# Reshaping a minibinder for indolepyruvate oxidoreductase

The target is indolepyruvate oxidoreductase from Ignisphaera. Its binding site spans helices, loops and strands, mixing nonpolar side chains with arginines and lysines.

Target sequence: MKIEIAVCGVGGQGVVTMSAVIGEICVRRGLNVVAAETHGMAQRMGSVEVFVRIGDVEAPLISPASADYVVALEMVEALRGVRYLKRCGWILVSNIYIPPPGSDRVPSRRQVIELLSKLPIKMIVIDVEEIINRLEDPRVVNMAMLGALLSFKDISKILPIDVAEDVVQGMLGSVNREALAMGYRQALEKMNNGNGIYVSNVCTYSTAPSSNQG

The binder has 72 residues in three helices and starts as: MSKDKKDYANSIAISTKILMLFKGEPYSEEIFEEGVQYFKDLYKEFKGEDLTEEEEKELKELAKELLKELDQ

The predicted pose of the binder on its target:
Amino acid sequence: MKIEIAVCGVGGQGVVTMSAVIGEICVRRGLNVVAAETHGMAQRMGSVEVFVRIGDVEAPLISPASADYVVALEMVEALRGVRYLKRCGWILVSNIYIPPPGSDRVPSRRQVIELLSKLPIKMIVIDVEEIINRLEDPRVVNMAMLGALLSFKDISKILPIDVAEDVVQGMLGSVNREALAMGYRQALEKMNNGNGIYVSNVCTYSTAPSSNQG
Amino acid sequence: MSKDKKDYANSIAISTKILMLFKGEPYSEEIFEEGVQYFKDLYKEFKGEDLTEEEEKELKELAKELLKELDQ
């Protein structure tokens, strides 16, 4: 079994911290995990990207465009990270929007969603702004998005939400644990009702429902 | 190997659409070639080697088919 995850965001959003939390969950579960940062594509733009591989990782390096999941902590970064996603893989997109200062050609929130919704991918948009407002803590973006990732069945089978909550409580404290739980619940709810879910027509050709990605 | 090629071609097609958005421009062969170069750089970073001319040609053909599929 092998799962490949790319995490992307802007500096200060805790991309590396998310990978460290995943790694600790894997250690507690006795799973192999390899994490690597990329420098070439993100270095000059304030972007941070980490690639995480879990399970039977026979290859020493992550292949390009092979991620099962892309987790984007910021909307414009989703456009950069989606290039790593395999055909009909899932991208989880935070609605946090932090356009680079001084740039006059940055896509709007609407333009980001419109483009991504037309690609041969599956997308879920997570209302992280709601979570931040309820917890009154803007620093929990990464844990809210990790919670959303953990709602996917093939992830939850190997990274159970209860283990993740314990790890987050110990490493980051109760506000982050609550953000994790809120993100998890929001993603489950969205899978049930379809709000914020975008599935390409080419991805619905398979016999498996998109919401049952597992 | 054919599975990898489809994913690589998707990355090129995706990069092309993203470049069109950032530039505010319609499809052109110049933008497509820029998307191809983006993937070549990514491939080298991840694999430590360059695509061959034959591999690049095959990927470009597949990527153009996928771009048509996206109703560009």

All structures are computed, and each outcome reflects how a structure prediction model scores the interface, not a measurement. Each mutant is built on and compared with the incumbent, the best design so far. Replacements are always in the binder.

## 1. K17M

Binder K17, in helix 1, only grazes target L115. What does methionine do here?

Result: The score is about level, and the incumbent stays. M17 rests against target L115 and L119, but binder L70 loses its contact with L119, so gain and loss may cancel.

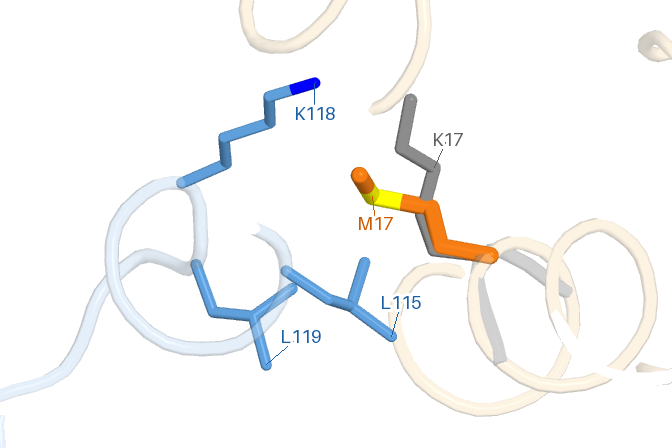
K17M beside target L115, K118 and L119, with the old side chain gray, the new one orange and target residues blue. The close-ups each come from a single predicted structure, whose polar contacts are dashed; the text follows the consensus of the predictions, so the two can differ.

## 2. K6L

Binder K6, early in helix 1, has no stable partner. Does leucine change anything?

Result: The mutant outperforms in silico and becomes the incumbent. L6 lies against target R87, probably covering the arginine's hydrocarbon stem while removing a nearby positive charge.

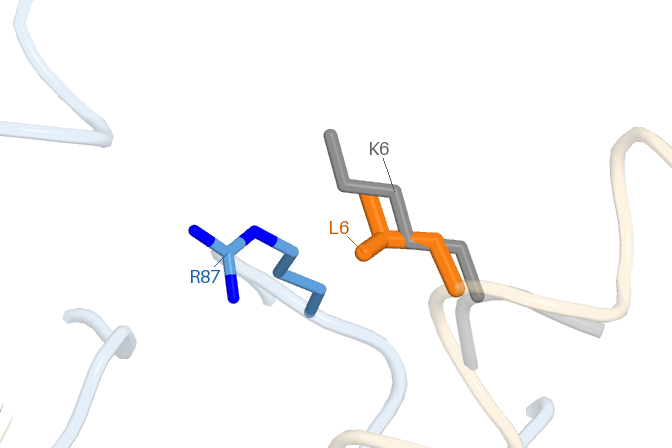
K6L beside target R87.

## 3. I18V

In helix 1, binder I18 touches target L79 and R83. How does the smaller valine fare?

Result: The modelled interface improves, and I18V is carried forward. V18 keeps the L79 contact, while binder I14 gains target V82 and binder L21 gains target L79. Removing a little bulk may let the helix settle closer.

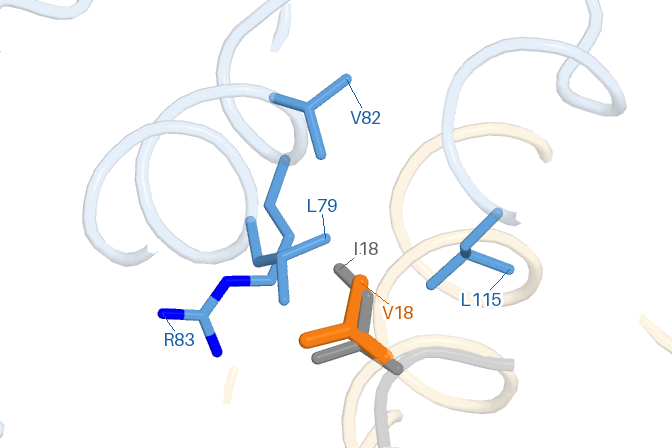
I18V with target L79, V82, R83 and L115.

## 4. N10W, I14A, F46V, L70F

Binder N10 hydrogen-bonds to target R87, and I14 meets target V82, R83 and L119. In helix 2, F46 covers target F51 and I62 through P64; in helix 3, L70 touches target L119 and P120. What if all four change?

Result: The mutant is far inferior by the score and is dropped. W10 gains broad contact, but A14 retains only target L119, V46 only reaches target L61, and F70 keeps only target P120. Shrinking two well-packed side chains is a plausible cause, though neither is tested alone.

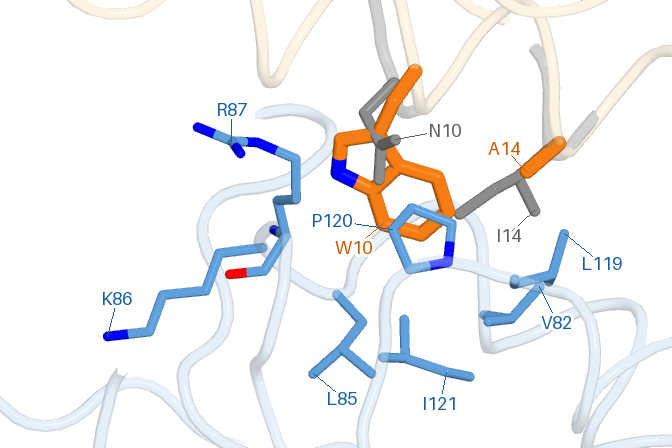
N10W and I14A with target V82, R87, L119 and P120.

## 5. S11W, S15K, L21T, K23W

Binder S11 hydrogen-bonds to the backbone of target R83, a residue S15 also touches. L21 contacts target L79, P107, Q111 and L115, and K23's backbone bonds to target R105. How does helix 1 take these replacements?

Result: The modelled interface deteriorates sharply, and the incumbent stays. The binder cannot be placed reliably. Crowding at position 11 or lost packing at 21 could contribute, but there are no dependable contacts to check.

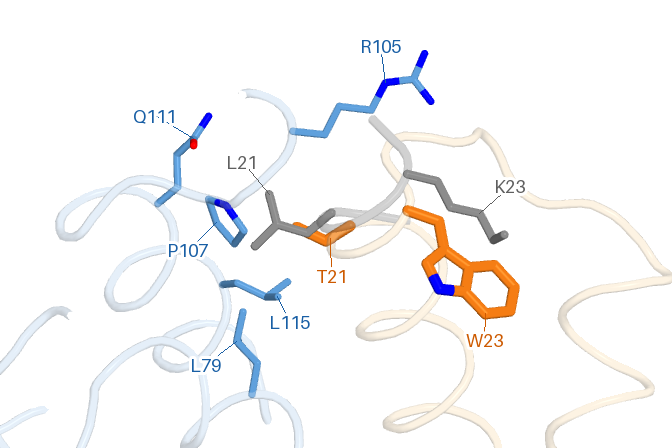
L21T and K23W with target L79, R105, P107 and L115.

## 6. Y8E, I14L, V18I, F22Y

Binder Y8 touches target P64, I14 meets target V82, R83 and L119, and V18 meets target L79. Further along helix 1, F22 nestles among target V76, L79, R80 and P107. What comes of replacing them together?

Result: This mutant underperforms in silico and is set aside. E8 hydrogen-bonds to target S63, but Y22 loses target V76 and R80, and binder L21 loses target L79. Restored bulk at 18 and a hydroxyl at 22 may disturb this largely nonpolar patch.

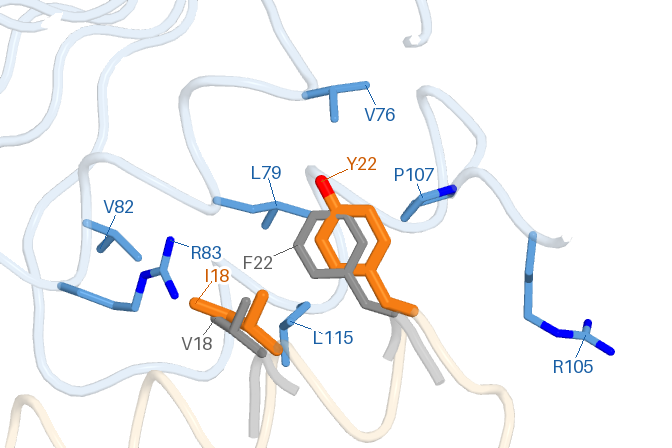
F22Y and V18I with target V76, L79, R83 and P107.

## 7. L42M

Binder L42, in helix 2, sits against target P64 and Y84. Does a more flexible side chain matter?

Result: The score hardly moves, so leucine stays. M42 has the same partners, consistent with a conservative exchange. Binder F46 gains target Y84, while binder K47 loses its hydrogen bond to target S63.

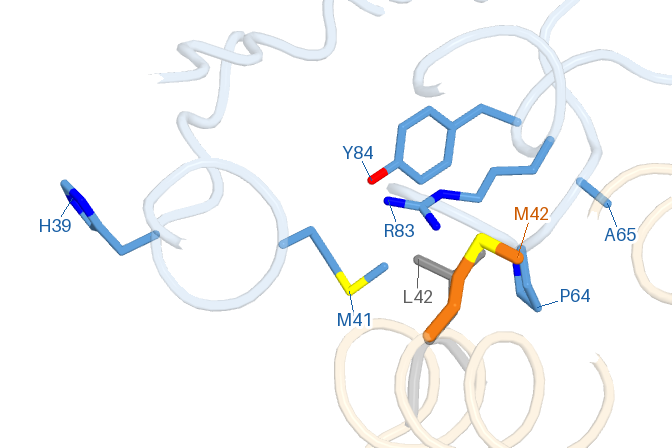
L42M with target M41, P64 and Y84.

## 8. S11E, I14Q, E45Y, L70V

Binder S11 bonds to target R83's backbone, I14 and L70 share target L119, and E45 in helix 2 brushes target H39. What do these replacements bring?

Result: By the score, the mutant is far inferior, and it is not kept. No trustworthy arrangement emerges, so contacts cannot explain it. Burying charged or polar groups at 11 and 14 may be costly.

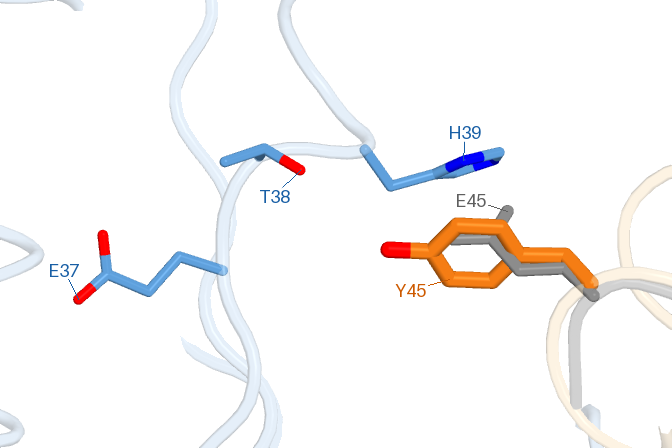
E45Y, laid onto the earlier design's pose, with target E37, T38 and H39.

## 9. Y38D, K47S, L66R, E69D

In helix 2, binder Y38 touches target R83 and hydrogen-bonds to target Y84, while K47 engages target S63 and P64. In helix 3, L66 and E69 skim target R87. How does this set compare?

Result: The modelled interface deteriorates, leaving the incumbent in place. D38, S47 and D69 lack lasting contacts, and R66 brings positive charge near target R87. Repulsion may explain why binder L6 and N10 both lose that arginine.

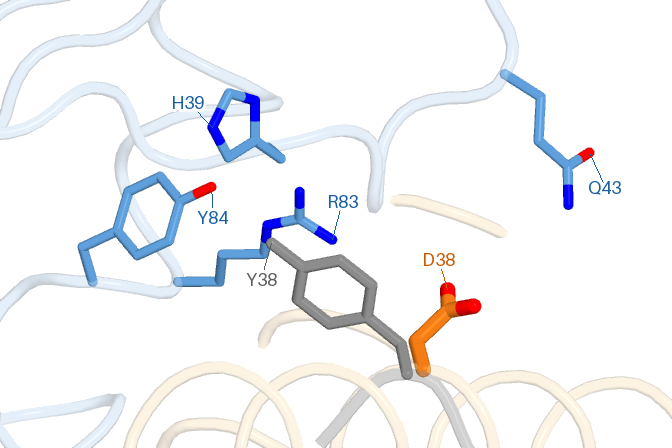
Y38D with target H39, Q43, R83 and Y84.

## 10. D7N

Binder D7, in helix 1, touches target K86 and hydrogen-bonds to target R87's backbone. What happens without its charge?

Result: The two designs perform about equally in silico, and D7 stays. N7 preserves both interactions, suggesting that shape and hydrogen bonding matter more here than charge.

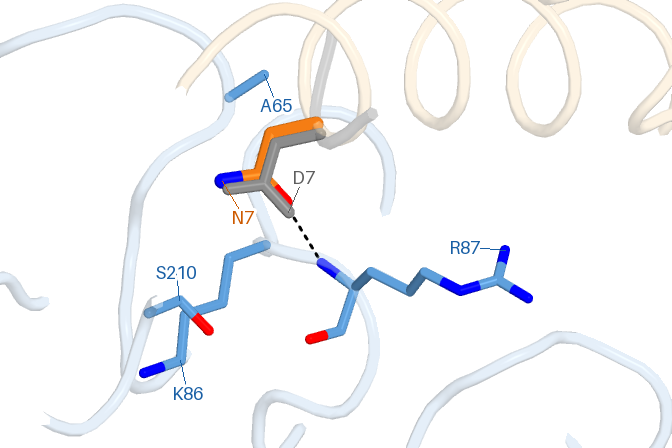
D7N with target A65, K86 and R87.

## 11. V18L, L21P, K23I, Y38F

Binder V18 and L21 share target L79, with L21 also reaching target P107, Q111 and L115. K23's backbone bonds to target R105, and Y38 to target Y84. Where do these replacements lead?

Result: The mutant underperforms heavily in silico and is discarded. P21 has no consistent partner, and I23 trades the R105 bond for contact with target L115 and K118. Proline probably distorts the end of helix 1, although its effect is not isolated.

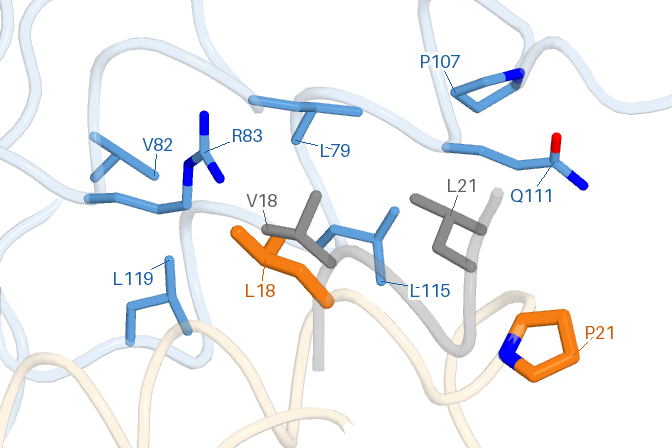
V18L and L21P with target L79, P107, Q111 and L115.

## 12. N10L, K17F, F22Y, E33K

Binder N10 bonds to target R87, K17 grazes target L115, and F22 contacts target V76, L79, R80 and P107. E33, in helix 2, has no regular partner. What is the effect of changing all four?

Result: The modelled interface deteriorates greatly, and the incumbent holds. L10 touches target R87 and P120 but loses the hydrogen bond. Y22 gains a backbone bond to target R105 yet keeps only P107 of its old partners. These losses may outweigh F17's packing against target L115.

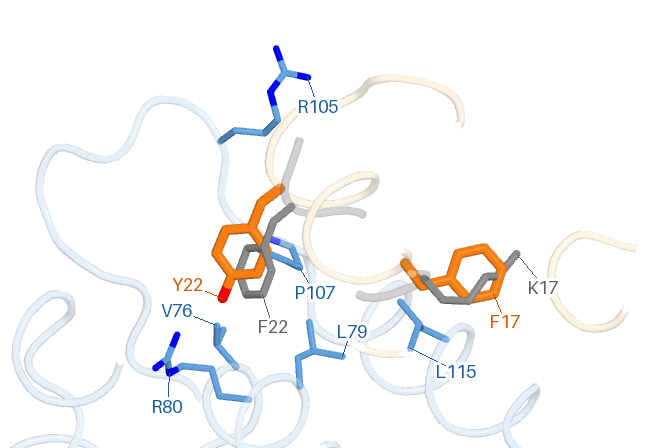
F22Y and K17F with target V76, L79, P107 and L115.

## 13. Y38H

Binder Y38 leans on target R83 and hydrogen-bonds to target Y84. How does histidine compare?

Result: The score is essentially unchanged, and tyrosine remains. H38 merely brushes R83, so the tyrosine's hydrogen bond appears dispensable.

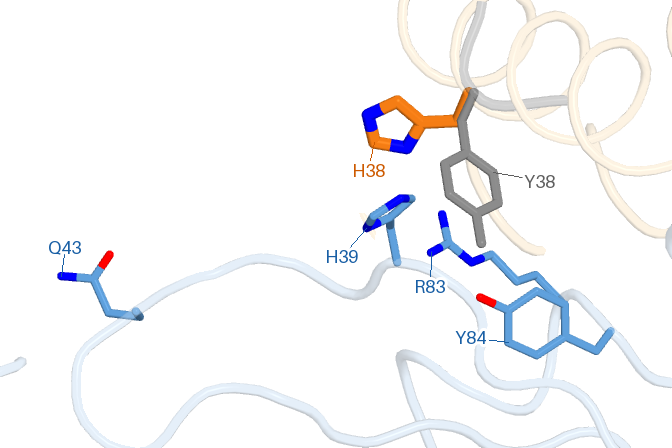
Y38H with target R83 and Y84.

## 14. E45H

Binder E45 makes glancing contact with target H39. Does histidine make a difference?

Result: It is a near tie in silico, and E45 stays. H45 only skims target E37 and T38, so neither side chain seems to contribute much.

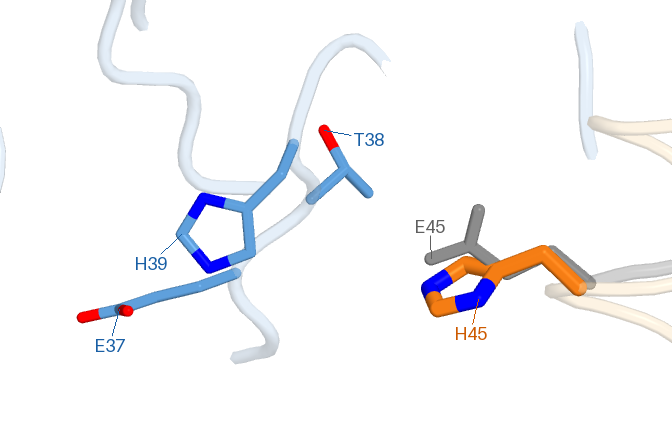
E45H with target E37, T38 and H39.

## 15. K3E, D7N, L42M, K47L

Binder K3, in helix 1, lacks a steady partner. D7 engages target K86 and R87, L42 target P64 and Y84, and K47 target S63 and P64. How does this combination fare?

Result: The mutant is superior by the score, and all four replacements are carried forward. M42 adds target M41, A65 and R83, L47 lies against target P64, and binder F46 gains target Y84. N7 keeps the old contacts, and E3 makes no stable ones. D7N and L42M were each neutral alone, so the gain presumably involves K3E, K47L or cooperation among the replacements.

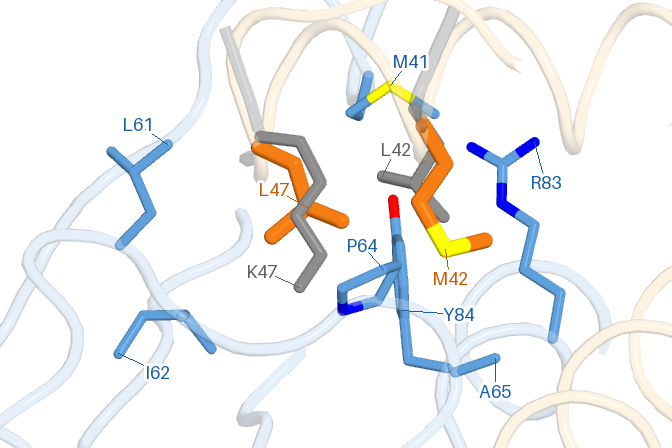
L42M and K47L with target M41, P64, A65, R83 and Y84.

## 16. G48Y

Binder G48 lies in the loop after helix 2, without persistent target contact. What does a large ring do there?

Result: The modelled interface holds steady, and glycine is retained. Y48 finds no partner either, probably because it lies too far from the target.

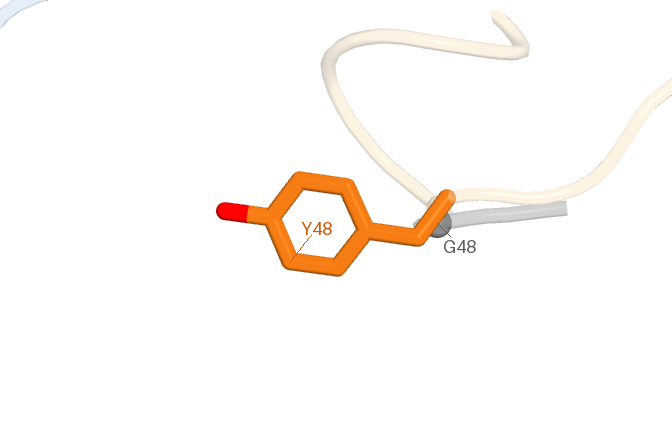
G48Y, with no target residue close enough to draw.

## 17. N7W

Binder N7 touches target K86 and bonds to target R87's backbone. How does tryptophan perform?

Result: The mutant is inferior by the score, so N7 stays. W7 spreads over target S66, K86 and R87 without the hydrogen bond, and binder L70 loses target L119. Added surface apparently does not make up for a compact polar fit.

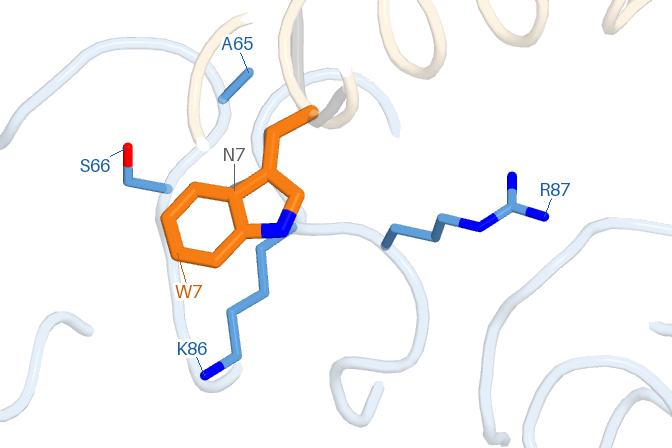
N7W with target S66, K86 and R87.

## The resulting design

The overall best is mutant 15, carrying K3E, K6L, D7N, I18V, L42M and K47L. It far outperforms the start in silico, and its interface is predicted with confidence.

Final sequence: MSEDKLNYANSIAISTKVLMLFKGEPYSEEIFEEGVQYFKDMYKEFLGEDLTEEEEKELKELAKELLKELDQ

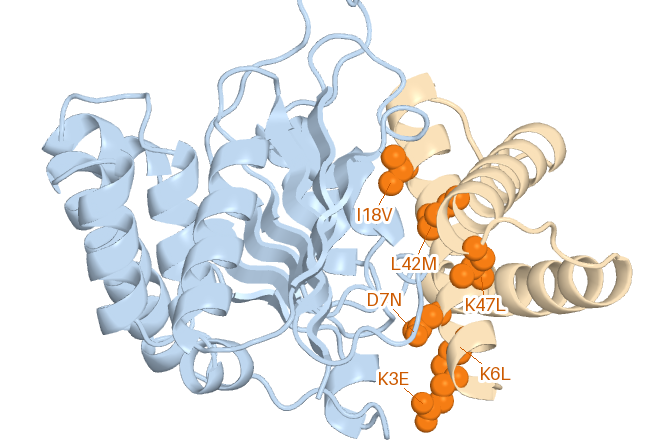
The whole final complex, with the target pale blue, the binder pale orange and side chains that differ from the start as orange spheres.

## What this target wants

The predictions favor a nonpolar stripe along binder helix 1: I14 against target V82 and L119, a compact V18 against target L79, and L21 and F22 around target L79 and P107. Beside it, they favor small hydrogen-bonding residues, with aspartate or asparagine at 7 and asparagine at 10 for target R87, and serine at 11 for target R83's backbone. Leucine is preferred to lysine at 6.

In helix 2, the favored design gathers M42, F46 and L47 around target P64, while L70 in helix 3 covers target L119 and P120. Single replacements at binder positions 17, 38, 45 and 48 make little difference.

The predictions disfavor tryptophan at 7. Less certainly, because the replacements come in groups, they argue against bulk or charge at 11, nonpolar residues at 10, shrinking 14 or 46, threonine or proline at 21, tyrosine at 22, and positive charge beside target R87.